The target is a DUF2059 domain-containing protein from Acinetobacter.

Target sequence: MKIKPYVFSILLFGLSLQAFAAPATTQQIQQLIKLEHWDQFKPALLQQSMPNMKAATEELMLEQIQQSDPQPITADQQVLIIQISDIIINDMIERVDEQAFLNNIYAAYQTLSKAQAAALLNVYKKPHMQNAGKNIPVMIAHMVDASTNDFNKLISLTEIQDIIRENQQ

Starting minibinder: MAIERVVVKEILGFFEYWLKKMVKIVKIFSGDDDDDDDVLEKLREKRRKAFKKFVKDLKKFFGFKEEEIENELK

The two are predicted to dock like this:
């Protein structure tokens, strides 16, 4: 069959490329993670998201209390709302597994070749790029901020109550 | 890119836990102790909609990184 000879050549070439494509070294990946400040991602995510999540949690509880009892909330109710929201937020902080995240970033960088990892490291050595890595977690946190605001608008008390009622039918 | 998928998964998982807490609060006040899974699935779709722009922007950012790597290899 006329296409088989060049198919053999493509397969042999592809296999040879895989055999010669050494993966990124541990040292290269660890250096990339350090230069890109991935250890700052979870702290930045928490710092950016926690105040808005705490406020939204407190608003949700306040709205539910006022639906049941339309009188102004008492000082004791306000204290309970704050205490419950603090418990929820602290539990979210305690569930942060920064090492598991960093291990997943490491595994993702294992898909780079040694040459590709060296090229990316060299990009960060250029004068205009030396600080570009440290901006990655900050940039991602800013991108998340807009989506967090849109998300908080979509999960109002009324929306959650409507979904619960639909599922009871 | 594998990196962008790790970041997206981490962010969505972070907000997943918070979603679960919000649903529990609402159900406690209504006296409902039914299973949360169907409610959470509908809320997950809203979360995906809200984070759609973030995913697009993240892919664009890592596309620039791939271009820089290719330029350096030349």
């Amino acid at each position: 069959m006329k296409i088989k000879p060049y198919v053999f050549s493509i397969l042999l070439f592809g296999l040879s490329l895989q055999a010669f494509a050494a993966p990124a070294t541990t040292q290269q990946i660890q250096q990339l993670i350090k230069l890109e400040h991935w250890d700052q991602f979870k702290p930045a995510l928490l710092q950016q998201s926690m105040p808005n999540m705490k406020a939204a949690t407190e608003e949700l509880m306040l709205e539910q209390i006022q639906q049941s009892d339309p009188q102004p909330i008492t000082a004791d109710q306000q204290v309970l709302i704050i205490q419950i929201s603090d418990i929820i937020i602290n539990d979210m902080i305690e569930r942060v597994d920064e090492q598991a995240f960093l291990n997943n970033i490491y595994a993702a960088y294992q898909t780079l070749s040694k040459a590709q990892a060296a090229a990316l490291l060299n990009v960060y050595k250029k004068p205009h790029m030396q600080n570009a890595g440290k901006n990655i977690p900050v940039m991602i946190a800013h991108m998340v901020d807009a989506s967090t605001n849109d998300f908080n608008k979509l999960i109002s008390l009324t929306e959650i109550q409507d979904i619960i009622r639909e599922n009871q039918q | 890119m594998a990196i962008e998928r790790v970041v997206v998964k981490e962010i969505l998982g972070f907000f997943e836990y918070w979603l679960k807490k919000m649903v529990k609060i609402v159900k406690i006040f209504s006296g409902d102790d039914d299973d949360d899974d169907d409610v959470l699935e509908k809320l997950r779709e809203k979360r995906r909609k809200a984070f759609k722009k973030f995913v697009k922007d993240l892919k664009k950012f890592f596309g620039f990184k791939e271009e820089e790597i290719e330029n350096e290899l030349k």

Every structure and outcome here comes from prediction, and no affinity has been measured.

## Round 1: V7D, F15Y, K65F

The predicted effect of V7D, F15Y and K65F is strongly negative, so the starting design remains the template. Binder Val7 and Phe15 originally occupy largely nonpolar sites, around target Trp38 and Met53 respectively, while binder Lys65 forms a salt bridge with target Glu36. The mutant cannot be placed reliably, so the cost of burying polar groups is only a possible explanation.

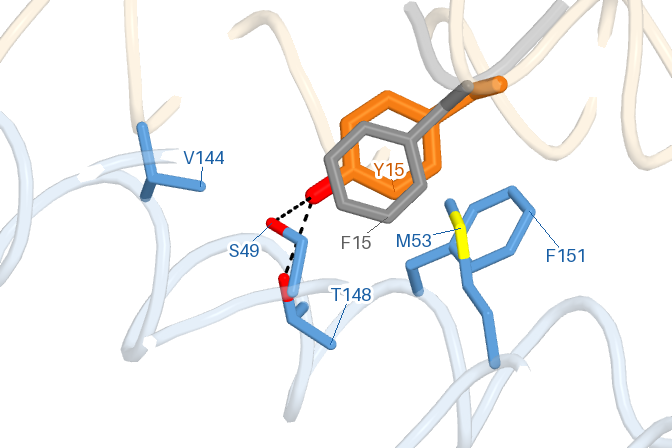
F15Y, with the old side chain gray, the new one orange, and target residues including Met53, Val144 and Phe151 blue. Dashes in these pictures mark polar contacts in a single prediction; a bond that most other predictions lack is treated as absent in the text.

## Round 2: L19K, F54L

L19K with F54L is neutral, and the template stays. Binder Lys19 trades leucine's contacts with target Phe151 and Ile155 for Leu154 and Ile160, adding hydrogen bonds to the target backbone. Binder residue 54 shifts from target Ile140, Met143 and Val144 to Phe151. Gains and losses may cancel.

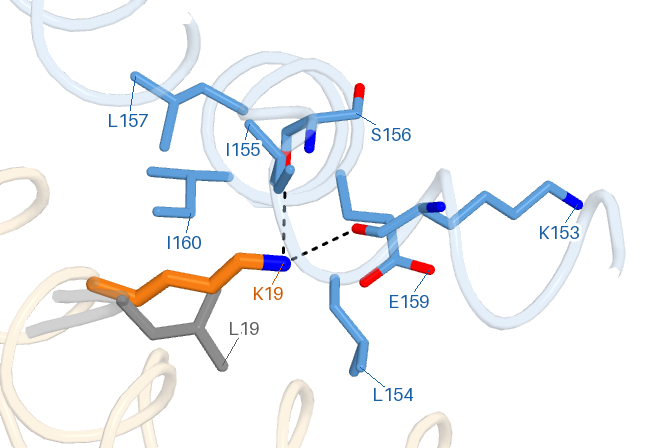
L19K beside target Lys153, Leu154, Ser156 and Ile160.

## Round 3: F15M, K46L, F61E

F15M, K46L and F61E have a negative predicted effect and are dropped. Binder Met15 loses target Val144 and Phe151, and binder Leu46 cannot keep the salt bridge to target Glu159. Binder Glu61 leaves target Ile136 and Met139, a greasy patch that probably suits phenylalanine better than a charge.

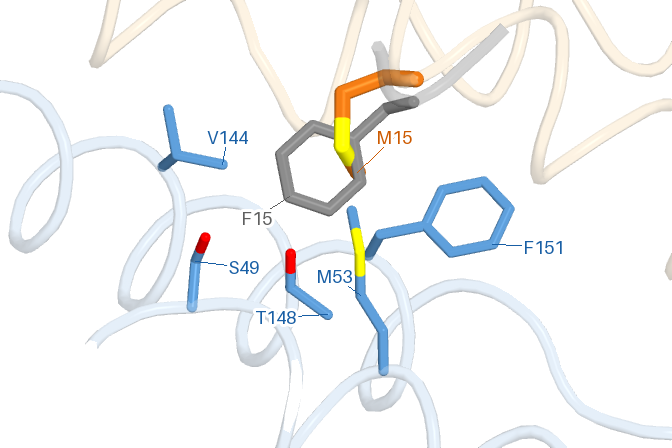
F15M among target Met53, Val144, Thr148 and Phe151.

## Round 4: I3V, W18Y

For I3V with W18Y the predicted effect is positive, making this the new template. The binder's smaller Val3 still touches target Trp38 and Tyr109. Binder Tyr18, midway along the first helix, preserves tryptophan's contacts with target Met53, Met92 and Phe151 and its hydrogen bond to Thr57, while adding another to the Met53 backbone. A smaller ring with a polar tip may fit better, though neither mutation is tested alone.

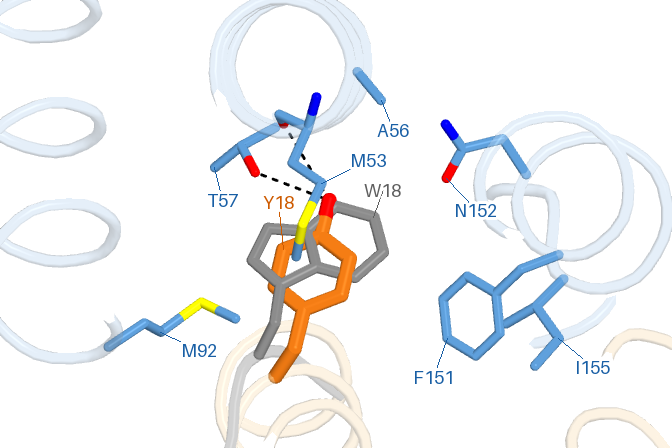
W18Y surrounded by target Met53, Thr57, Met92 and Phe151.

## Round 5: F15M, I69A

Combining F15M and I69A makes no appreciable difference, and neither is kept. Binder Met15 again gives up target Val144 and Phe151. Near the binder's C-terminus, Ala69 retains target Leu120 and exchanges Gln116 for Ala119. Both replacements remain nonpolar, which may be why they are tolerated.

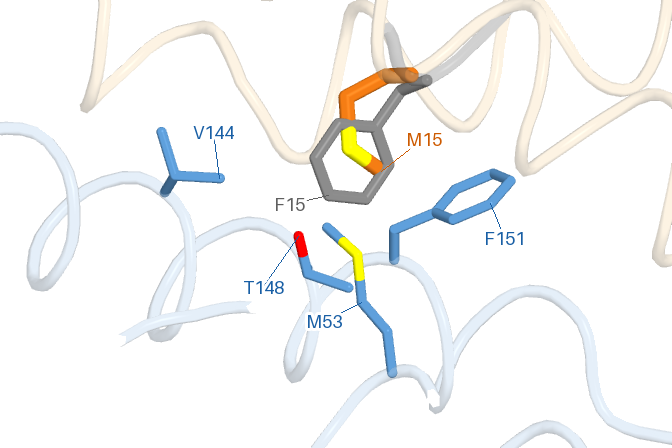
F15M near target Met53, Val144, Thr148 and Phe151.

## Round 6: F15M, V26I

Pairing F15M with V26I gives a negative prediction, so the template holds. Binder Met15 now reaches only target Met53, binder Ile26 loses target Gln64, and binder Tyr18 parts from target Phe151. Looser packing along the first helix may be responsible.

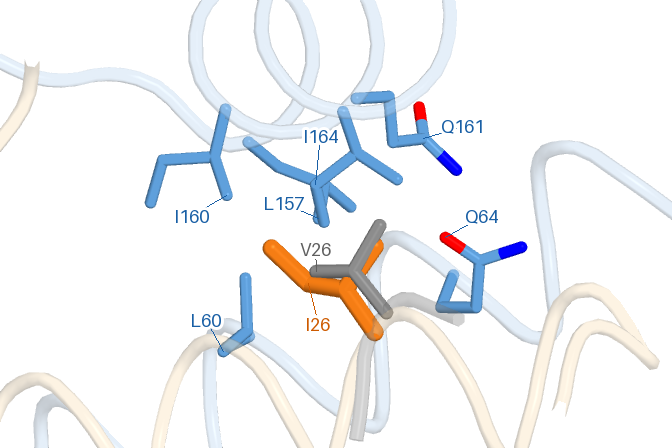
V26I next to target Leu60, Gln64, Ile160 and Ile164.

## Round 7: F29V, F61N

The predicted effect of F29V and F61N is negative, and both are discarded. Ending the binder's first helix, Phe29 spans target Met61, Gln64 and Ile65, whereas valine reaches only Gln64. Binder Asn61 swaps target Ile136 and Met139 for a backbone hydrogen bond with Tyr6, probably poor compensation for the lost nonpolar contact.

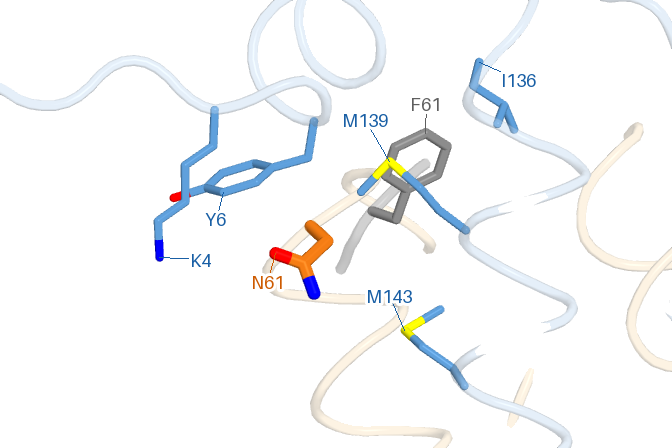
F61N with target Tyr6, Ile136 and Met139.

## Round 8: F62H, E72L

F62H and E72L produce a large negative predicted effect, leaving the template unchanged. Binder Phe62 normally rests against target Trp38, and binder Glu72 pairs with target Lys126. Neither replacement keeps a stable contact, suggesting that this end of the second helix loses its hold.

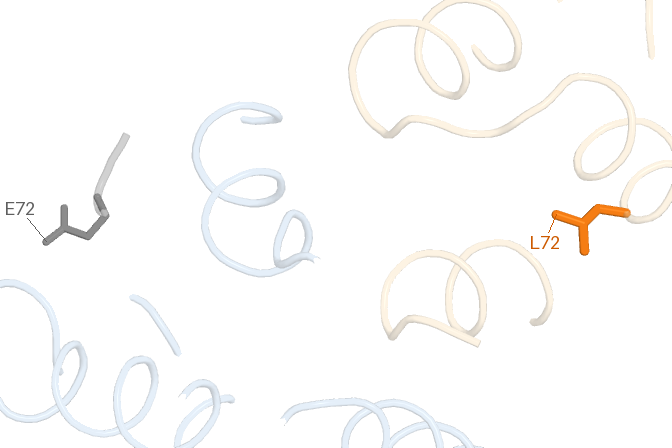
E72L, with the old binder overlaid on the new pose and no target residue near enough to draw.

## Round 9: F29I, K46I

F29I plus K46I comes out negative and is set aside. Binder Ile29 keeps phenylalanine's partners, but binder Ile46 loses target Ile155, Ile163 and the Glu159 salt bridge. The contacts point toward position 46, although the pair cannot be separated.

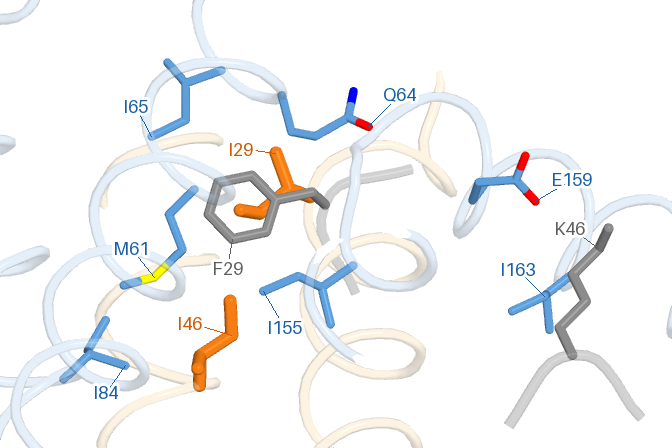
F29I and K46I with target Met61, Gln64, Ile65, Ile155 and Glu159.

## Round 10: K42E, A50V, K65I

Together, K42E, A50V and K65I have a positive predicted effect and enter the template. Binder Val50, in the second helix, adds target Ser147 to alanine's contacts with Asp150 and Phe151, perhaps filling spare room. The other mutations' contacts do not explain the gain: binder Glu42 approaches the like charge of target Glu166, and binder Ile65 merely grazes the target, without lysine's salt bridge. Meanwhile, binder Tyr18 switches its hydrogen bonding to target Asn152.

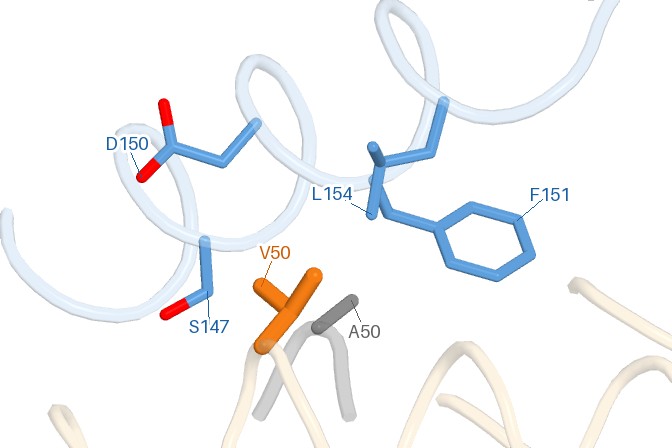
A50V against target Ser147, Asp150 and Phe151.

## Round 11: Y18V, D38Y

With Y18V and D38Y, the prediction is negative and the template stands. Binder Val18 keeps target Met53 and Met92 but loses Thr148, Phe151 and the Asn152 hydrogen bond. Binder Tyr38 gains target Ile163 and Ile164, apparently too little to offset the missing ring at position 18.

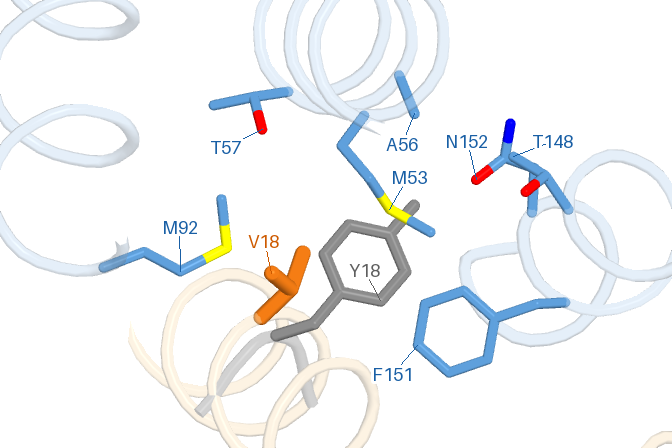
Y18V amid target Met53, Met92, Phe151 and Asn152.

## Round 12: Y17M, V26I

Y17M and V26I yield a positive predicted effect, and both are carried forward. Binder Met17 retains tyrosine's contact with target Arg95 and adds Met92, a plausible partner for a flexible nonpolar chain. Binder Ile26 keeps only target Leu60 and Ile160. Since V26I also appears in the negative round 6, Y17M is the likelier contributor, though this is unproven.

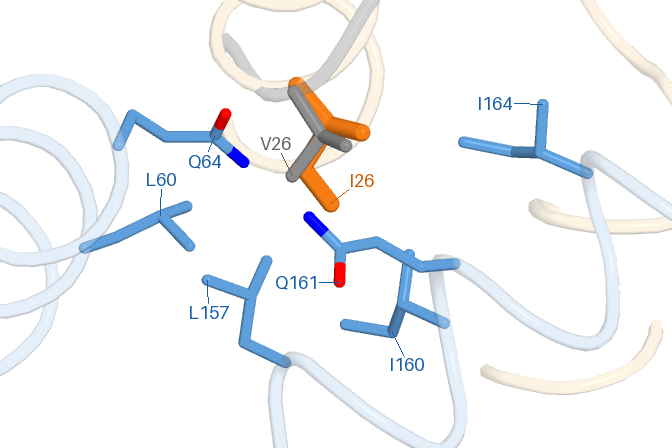
V26I alongside target Leu60, Gln64, Leu157 and Ile160.

## Round 13: F14L, M22L, D34A

The predicted effect of F14L, M22L and D34A is neutral, so none is adopted. Binder Leu14 sheds target Leu45 and Met53 but holds Met50, Met92 and Val96, and binder Leu22 keeps target Phe151 while losing Ile155. Leucine seems to preserve enough packing. Binder loop residue 34 has no lasting contact either way.

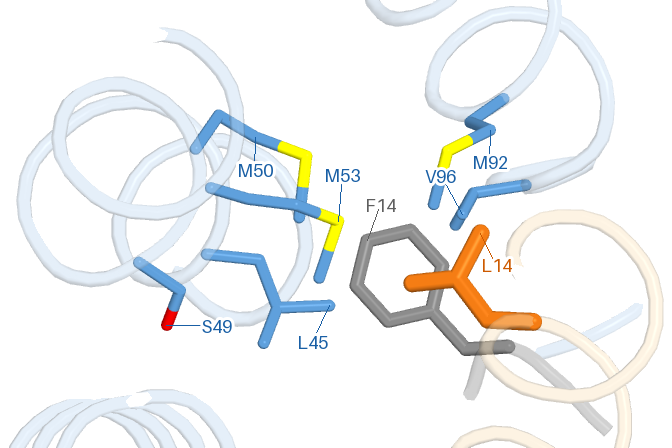
F14L among target Leu45, Met50, Met53, Met92 and Val96.

## Round 14: M17K, Y18I, F61E

A strongly negative prediction rules out the combination of M17K, Y18I and F61E. Binder Lys17 loses target Met92, binder Ile18 loses target Thr148, Phe151 and Asn152, and binder Glu61 loses target Ile136. Removing rings and adding charges probably weakens packing on both helices.

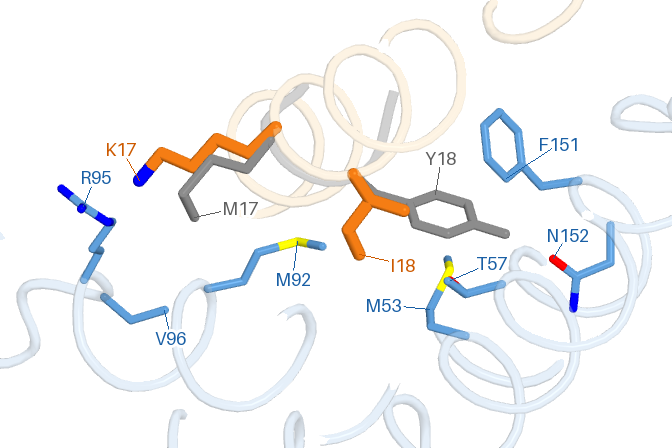
Y18I and M17K with target Met53, Met92, Arg95 and Phe151.

## Round 15: D32S, K46L

D32S and K46L leave the prediction essentially unchanged and are not retained. Binder loop residue 32 just brushes target Gln168 before and after. Binder Leu46 forfeits the salt bridge to target Glu159 but keeps Phe151, Leu154 and Ile155, suggesting that lysine's charge is dispensable in this template.

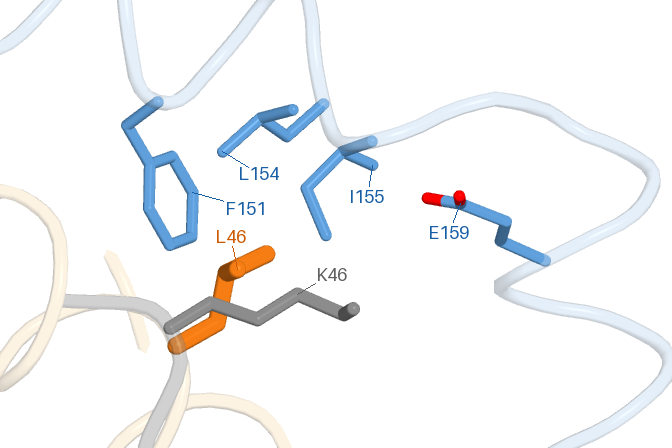
K46L beside target Phe151, Leu154, Ile155 and Glu159.

## The resulting design

The best design is the round 12 template, carrying I3V, Y17M, W18Y, V26I, K42E, A50V and K65I. Their combined predicted effect over the start is strongly positive.

Final sequence: MAVERVVVKEILGFFEMYLKKMVKIIKIFSGDDDDDDDVLEELREKRRKVFKKFVKDLKKFFGFIEEEIENELK

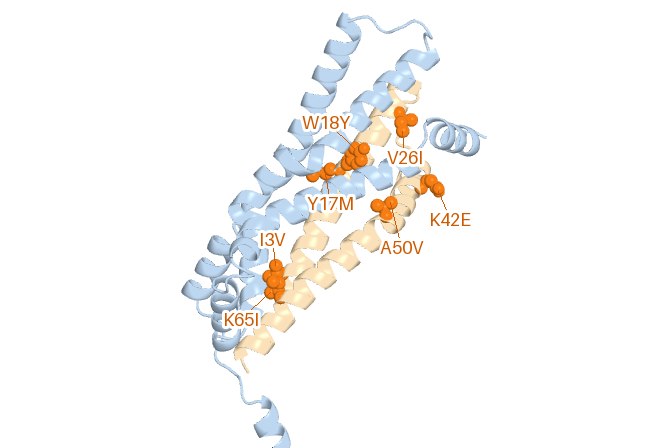
The final complex, with the target pale blue, the binder pale orange and mutated side chains as orange spheres.

## What the predictions favor

The predictions favor two helices presenting a long nonpolar face. At its center, binder positions 14, 15, 17 and 18 cover target Met53, Met92 and Phe151. Position 18 appears to want an aromatic ring that can hydrogen-bond. The best design has methionine at 17 and valine at 3 and 50, and leucine is tolerated at 14, 22 and 46.

Farther out, the favored designs keep binder Phe29 against target Met61 and Ile65, binder Phe61 against target Ile136 and Met139, and binder Glu72 paired with target Lys126.

Because the mutations come in groups, the cautions are inferences. In the binder, avoid charge at 7 or 17, branched aliphatic residues in place of the rings at 18 and 29, polar replacements at 61 or 62, and loss of the acid at 72.